# Changes to a minibinder against a carboxymuconolactone decarboxylase-like protein

The target is a bacterial carboxymuconolactone decarboxylase-like domain-containing protein.

Target sequence: MARIDYADPSTLEGLSAKAFENAPPINIFKMLAHTGPLFGRFMQFGGGILSETEIDPELRELAILRVGHLSGAAYEVQQHETISRQMKMREELISAARTGDTKDLTEIEAQVMAFTDDILKNVKASDATFNPLLEKLGPRQLQELTITVGFYMLVSRYLETFEVDLEDGEVPDLAKVTRTK

Starting binder: SLSAKAKPAVDEFRELAFAGYYAAARGSSSSAGGLTEESVRRLIDENFDLDNPDERRAADRMLRFVRRFE

Structure prediction before any mutation:
């Protein structure tokens, strides 16, 4: 249950008002509308990540799902499992994001998971997760992956901090997360 | 680089892309975000010079994106 009321979208102006009007009325956007002018900027940046990156969209979604699970962000997982299945991602990828078990993943998929885990758990990727991905992806795609992980860490923390309500539909099976207190 | 006309069209697409991605997650009509192959082609036709390689690459990315939701 959300910790504060969802925003009144009629208070938005300019870019943010247009962005909200064109968006589905989902709870994360209703909460983000409190930010006023920042809302439109948020939508532009997120849109860039989803539409202007070279990295394989399935590797991107794998990383996003992993961030959601490790952050305990049920809302992020709910949205992105639905998206992943619409993209026809292998169920092994979706399952591995939840469990952390990479035995059914390709080498690059397992490396993306390990890199993501390092950033989530240790702030920065170690040489062991950084160097193999730099070699396989090159500098541009590694930048894109890193930014994507960070952006969805931001999104997950936002969703959990404001306790944004799940959308109607299937509730995801979440990872068992040990959180540092 | 992108022309002065193409830049705001790319910004509009970015907003619509983020919105449309999560509209698809709801199983709702993509018309809530207004993003279809037809609307993307119209945006490209009205704002892009496809002889400019940067604008051609942007147009190709936009079309590839929207086709994943067909």
């Amino acid at each position: 249950m959300a910790r504060i009321d969802y925003a009144d979208p009629s208070t938005l102006e300019g870019l943010s008002a247009k962005a909200f009007e064109n968006a589905p009325p989902i709870n994360i956007f209703k909460m983000l509308a409190h930010t006023g002018p920042l809302f439109g900027r948020f939508m532009q940046f997120g849109g860039g990540i989803l539409s202007e990156t070279e990295i394989d969209p399935e590797l991107r979604e794998l990383a996003i799902l992993r961030v959601g699970h490790l952050s305990g962000a049920a809302y992020e997982v709910q949205q992105h499992e639905t998206i992943s299945r619409q993209m026809k991602m292998r169920e092994e990828l979706i399952s591995a994001a939840r469990t952390g078990d990479t035995k059914d993943l390709t080498e690059i998929e397992a490396q993306v998971m390990a890199f993501t885990d390092d950033i989530l758990k240790n702030v920065k990727a170690s040489d062991a997760t950084f160097n193999p991905l730099l070699e396989k992806l090159g500098p541009r795609q590694l930048q894109e992956l890193t930014i994507t992980v960070g952006f969805y860490m931001l999104v997950s923390r936002y969703l959990e901090t404001f306790e944004v309500d799940l959308e109607d539909g299937e509730v995801p099976d979440l990872a068992k997360v040990t959180r540092t207190k | 680089s992108l022309s002065a006309k193409a830049k705001p069209a790319v910004d509009e697409f970015r907003e619509l892309a983020f919105a449309g991605y999560y509209a698809a997650a709801r199983g709702s009509s993509s018309s809530a975000g207004g993003l279809t192959e037809e609307s993307v082609r119209r945006l490209i036709d009205e704002n892009f010079d496809l002889d400019n390689p940067d604008e051609r690459r942007a147009a190709d990315r936009m079309l590839r994106f929207v086709r994943r939701f067909e």

All structures and outcomes here are computed predictions, and none has been checked by experiment.

## p.Phe13Asp + p.Ala23Glu

What do two new acids in the binder's first helix do? They bring a large predicted loss, so the starting design remains the incumbent. Phe13 normally rests against target Ser51 and Ala23 against target Pro24, but the mutant cannot be placed reliably. Burying either charge may be costly, though the pair does not reveal which change matters.

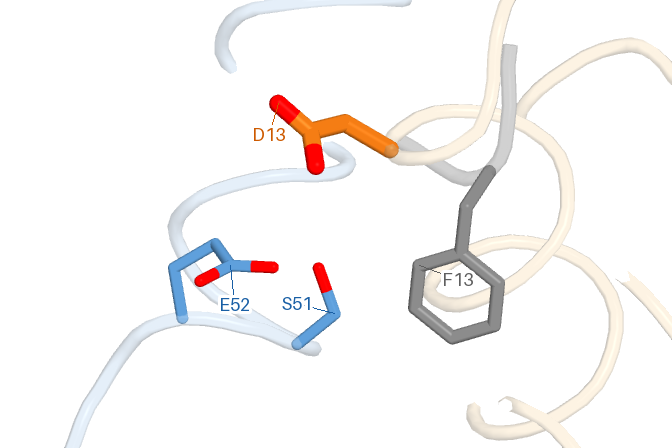
The p.Phe13Asp change beside target Ser51 and Glu52, with the old side chain gray, the new one orange and target residues blue. Only one of the repeated predictions is pictured each time, with dashes for its possible hydrogen bonds; a bond that most other predictions lack is treated as absent in the text.

## p.Glu12Asp + p.Tyr22Phe

How does the first helix respond to a shorter acid and a missing hydroxyl? This mutant is less likely to bind, by the model. In the incumbent, Glu12 forms a salt bridge with target Lys18, and Tyr22 hydrogen-bonds to target His80 and Tyr152. Phenylalanine cannot make those bonds and aspartate has less reach, so either could contribute; the mutant's placement is uncertain.

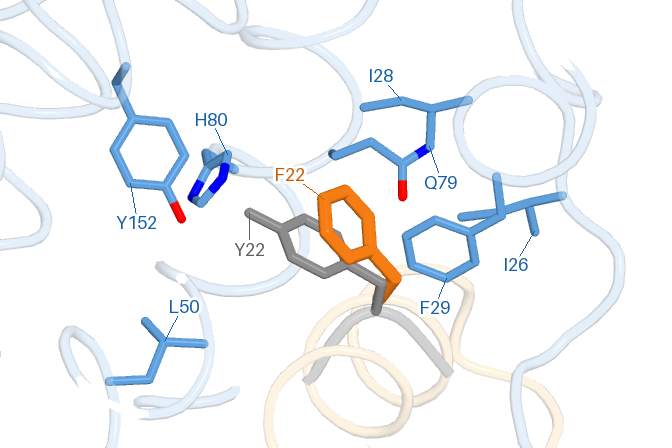
The p.Tyr22Phe change among target Ile26, Phe29, Gln79, His80 and Tyr152.

## p.Leu16Phe + p.Gly33Tyr

What follows from adding rings to the first helix and a loop? The pair is predicted to be damaging. Phe16 keeps leucine's contact with target Asn22, while Tyr33 reaches target Ala23 and Pro24, where glycine only grazes Asn22. The added contacts do not explain the loss.

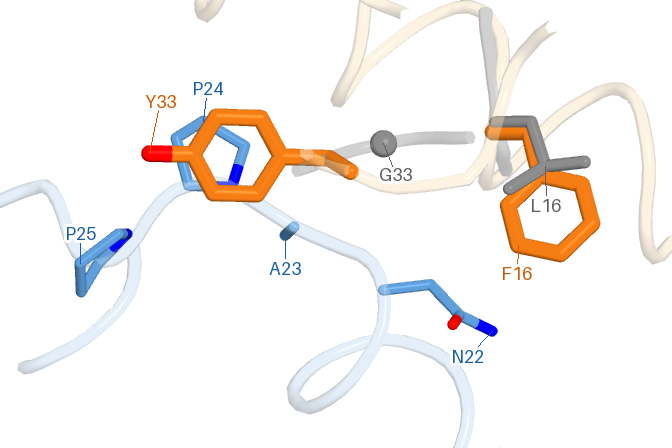
The p.Leu16Phe + p.Gly33Tyr changes near target Asn22, Ala23, Pro24 and Pro25.

## p.Asp11Gln

Does trading an acid for a longer, neutral amide matter here? It gives a predicted loss. Both side chains lie against target Gln44 from the first helix, so the contacts offer no clear cause.

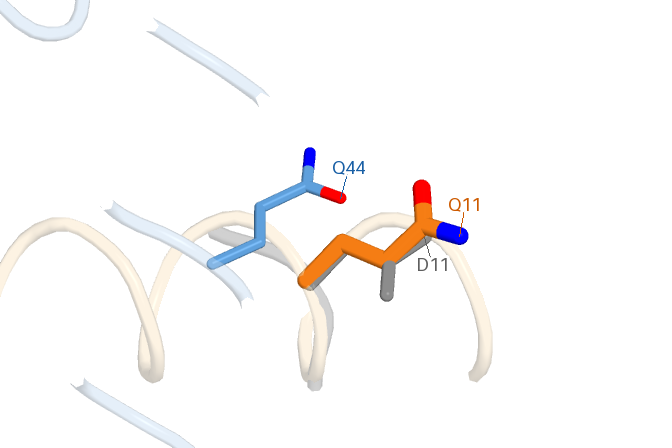
The p.Asp11Gln change next to target Gln44.

## p.Ala19Glu

What happens when this first-helix alanine becomes glutamate? The model finds the mutant far less likely to bind. Ala19 sits against target Ala23, whereas glutamate yields no dependable arrangement. A spot that suits a methyl group probably has little room for a long, charged side chain.

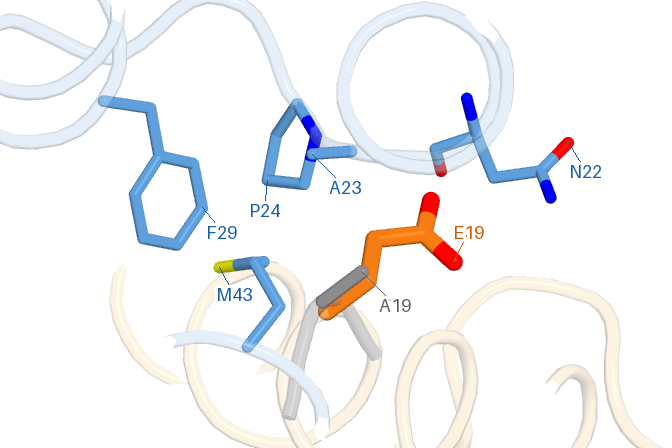
The p.Ala19Glu change with target Asn22, Ala23, Pro24, Phe29 and Met43.

## p.Phe18Glu

How does an acid fare in place of this ring? It is predicted to be severely damaging. Phe18 projects from the first helix into a pocket of target Phe29, Phe42, Met43, Gly46, Gly47, Leu50 and Phe151. The mutant has no trustworthy placement, plausibly because glutamate removes the ring's packing and brings charge to nonpolar surroundings.

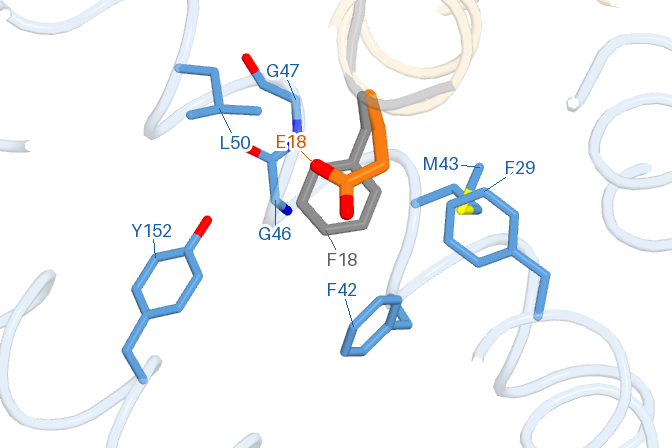
The p.Phe18Glu change amid target Phe29, Phe42, Met43 and Leu50.

## p.Phe65Trp

What does a larger ring do in the third helix? The result is a predicted loss. Phe65 touches target Leu50 and Ser51; tryptophan keeps the Ser51 contact but exchanges packing against Leu50 for a hydrogen bond to its backbone. That bond may not repay the lost nonpolar contact.

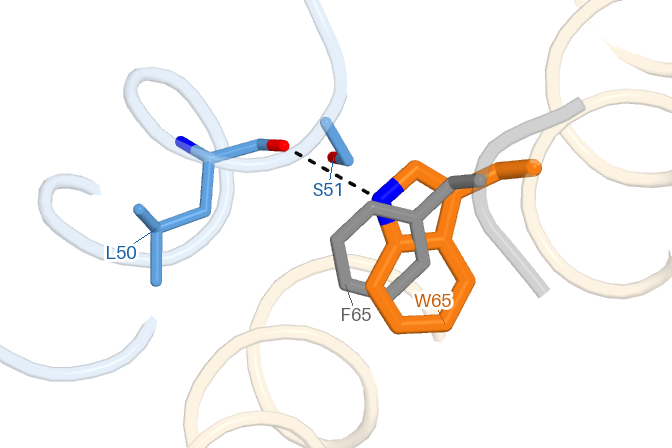
The p.Phe65Trp change beside target Leu50 and Ser51.

## p.Tyr21Phe + p.Arg61Asn

What if the first helix loses a hydroxyl and the third a positive charge? The pair is predicted to be tolerated, about level with the incumbent, which stays. Phe21 gives up tyrosine's contact and hydrogen bond with target Glu61, keeps target Leu50 and Ile83, and adds target His80. Arg61 leans on target Glu52, which Asn61 only brushes. Binder Arg68 also comes near the similarly charged target Arg60. Opposing effects may be cancelling.

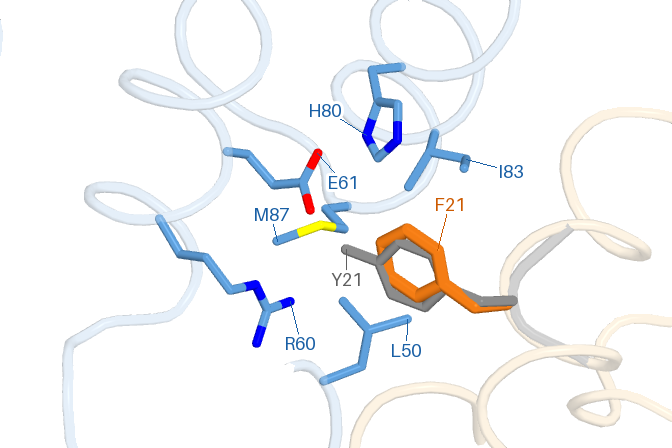
The p.Tyr21Phe change among target Leu50, Glu61, His80 and Ile83.

## p.Glu15Asn + p.Ala23Ile

How do a short amide and a branched side chain affect the first helix? Together they make binding less likely, by the model. Glu15 lies along target Leu15, Ala19 and Met43 and hydrogen-bonds to target Gln44, while binder Ala23 meets target Pro24. Lost reach at 15 or crowding at 23 could be responsible, but the mutant's position is too uncertain to tell.

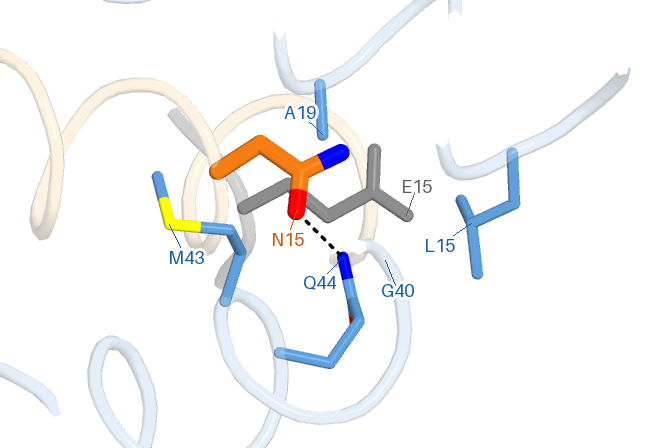
The p.Glu15Asn change with target Leu15, Ala19, Met43 and Gln44.

## p.Arg61Asn

What does this third-helix change do alone? It is predicted to be damaging. The complex is no longer modelled with confidence, perhaps because short, neutral asparagine cannot replace arginine beside the acidic target Glu52. This suggests that p.Tyr21Phe compensates in the earlier pair, although it is not tested alone.

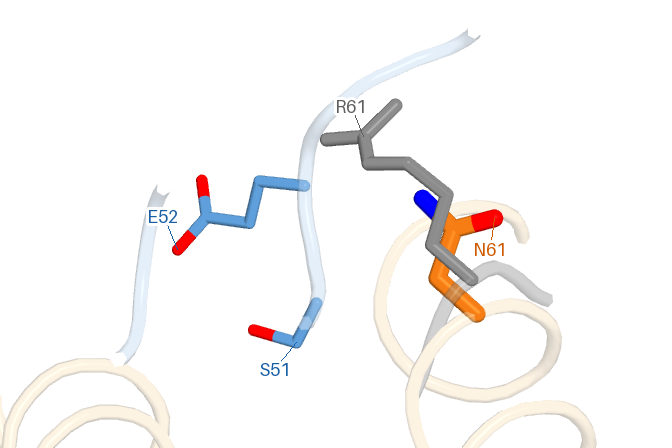
The p.Arg61Asn change near target Ser51 and Glu52.

## p.Phe18Tyr

How much difference does one hydroxyl make on this ring? The predicted loss is large. Phenylalanine's snug fit among target Phe29, Phe42 and their neighbours gives way to an unresolved placement. The pocket likely lacks either the space or a hydrogen-bond partner for the hydroxyl.

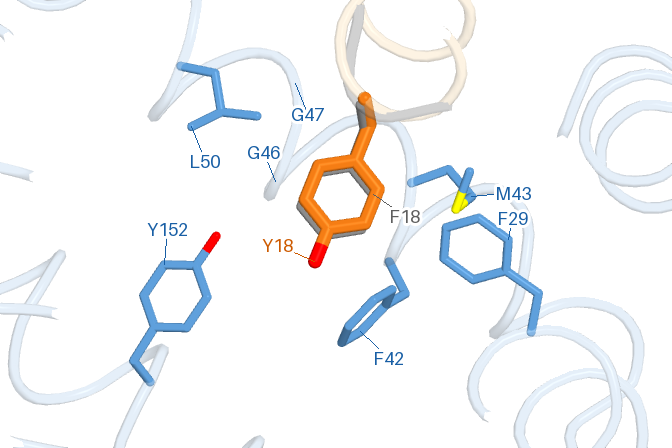
The p.Phe18Tyr change amid target Phe29, Phe42, Leu50 and Tyr152.

## p.Phe18Ser

And a small polar side chain at the same position? By the model, this mutant is much less likely to bind. It finds no reliable seat, and serine would presumably leave the pocket over target Gly46 and Gly47 empty. All three replacements point to a need for nonpolar bulk of the appropriate shape.

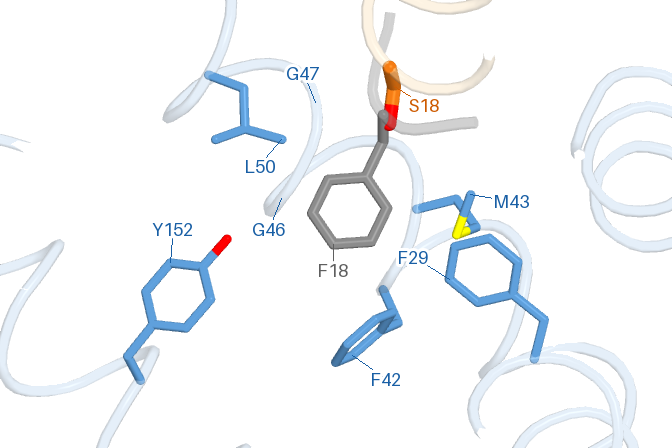
The p.Phe18Ser change with target Phe29, Met43, Gly46 and Gly47.

## p.Ala25Arg

What comes of a long, basic side chain late in the first helix? The model predicts a loss. Arg25 retains alanine's contact with target Ile83 and adds a backbone-mediated hydrogen bond with target Gln86. These contacts leave the outcome unexplained.

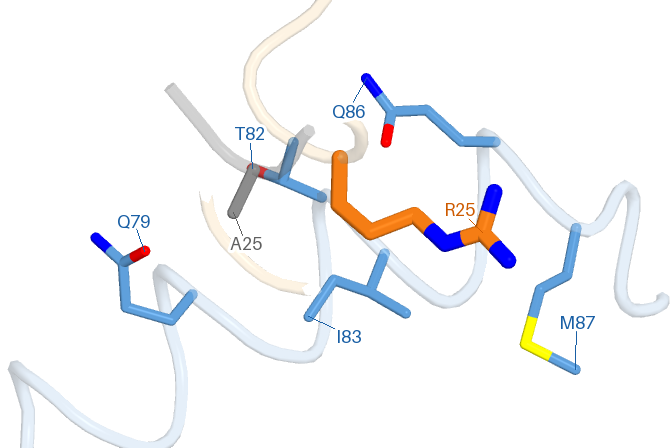
The p.Ala25Arg change beside target Gln79, Thr82, Ile83 and Gln86.

## p.Glu15Ile

What happens when this first-helix acid turns hydrophobic? The change is predicted to be advantageous, and the mutant becomes the incumbent. Ile15 meets target Leu15, Ala19, Met43 and Gln44, as glutamate does, although the hydrogen bond to Gln44 disappears and binder Phe13 loses touch with target Ser51. This largely nonpolar patch probably prefers a hydrocarbon to a partly buried charge, which also fits the loss in the pair containing Asn15.

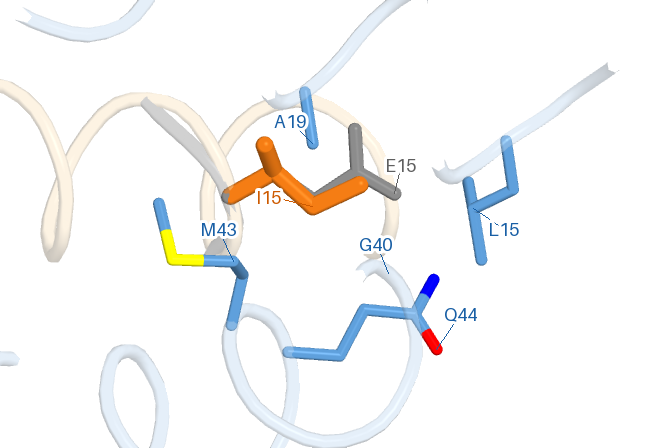
The p.Glu15Ile change among target Leu15, Ala19, Met43 and Gln44.

## p.Arg68Leu

With Ile15 in place, how does leucine compare with arginine in the third helix? It yields a predicted gain and is carried forward. Both residues touch target Pro57, but arginine also sits close to the positive target Arg60. Leucine likely relieves that repulsion, and neighbouring binder Phe69 now settles against target Ile83 and Gln86.

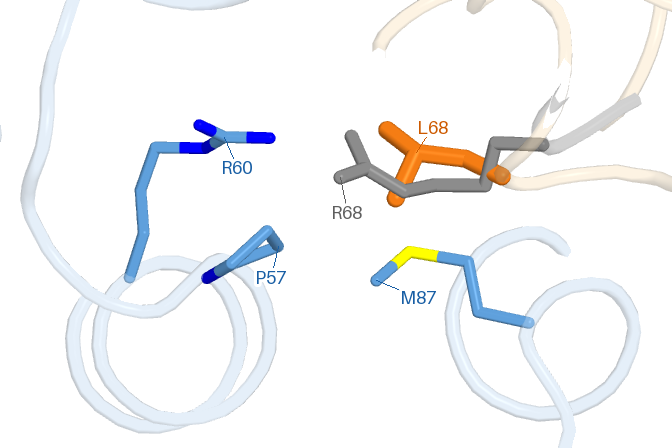
The p.Arg68Leu change near target Pro57, Arg60 and Met87.

## p.Pro8Glu + p.Ala32Leu

What is the effect of replacing a first-helix proline and a loop alanine? This mutant is more likely to bind, by the model, and takes over as the incumbent. Neither position steadily touches the target before or after, and binder Ile15 loses its contact with target Met43, so the contacts do not account for the gain. Removing proline might steady the helix, but neither change can be credited alone.

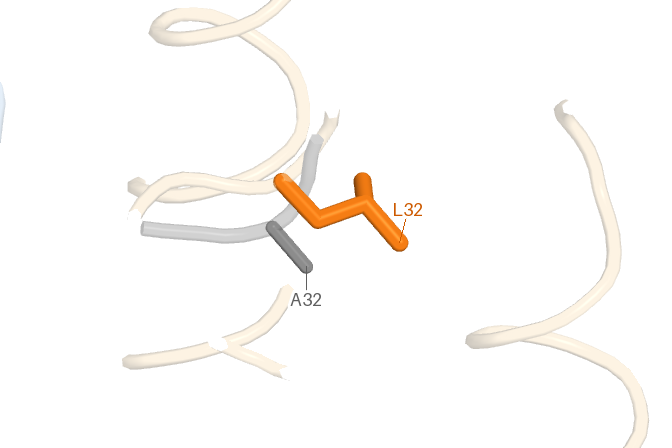
The p.Ala32Leu change, with no target residue close enough to be drawn.

## p.Pro8Glu + p.Glu15Ile + p.Ala32Leu + p.Arg68Leu

The best design overall carries these four changes. By the model it is far more likely to bind than the start, and its interface is predicted with confidence.

Final binder: SLSAKAKEAVDEFRILAFAGYYAAARGSSSSLGGLTEESVRRLIDENFDLDNPDERRAADRMLRFVRLFE

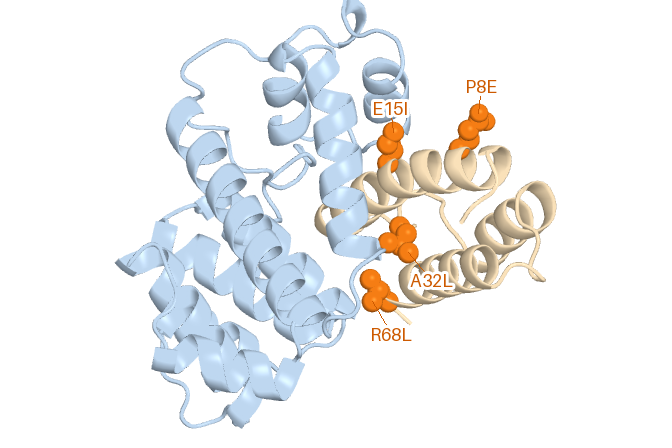
The whole final complex, with the target pale blue, the binder pale orange and side chains that differ from the start as orange spheres.

## What this target wants from a binder

The predictions favor an interface built on the aromatic residues of the binder's first helix. Phe18 fills the nonpolar pocket around target Phe29, Phe42 and Leu50. Tyr22 combines packing with hydrogen bonds to target His80 and Tyr152, though its hydroxyl is never tested alone. Position 21 holds a ring against target Leu50 and Ile83, and its hydroxyl may be dispensable.

Around this core, the model prefers hydrophobic isoleucine at binder position 15, small alanines at 19 and 25, and aspartate over glutamine at 11. In the third helix it favors phenylalanine over tryptophan at 65, and leucine at 68. Positive charge appears to suit the area by target Glu52, where binder Arg14 forms a salt bridge and Arg61 makes contact, but not the area by target Arg60.

Above all, the predictions argue against polar or charged replacements for Phe18, glutamate at 19, and acids at 13 and 23 together. They also caution against enlarging a side chain just for a hydrogen bond: Arg25 and Trp65 each add one, and each is a predicted loss.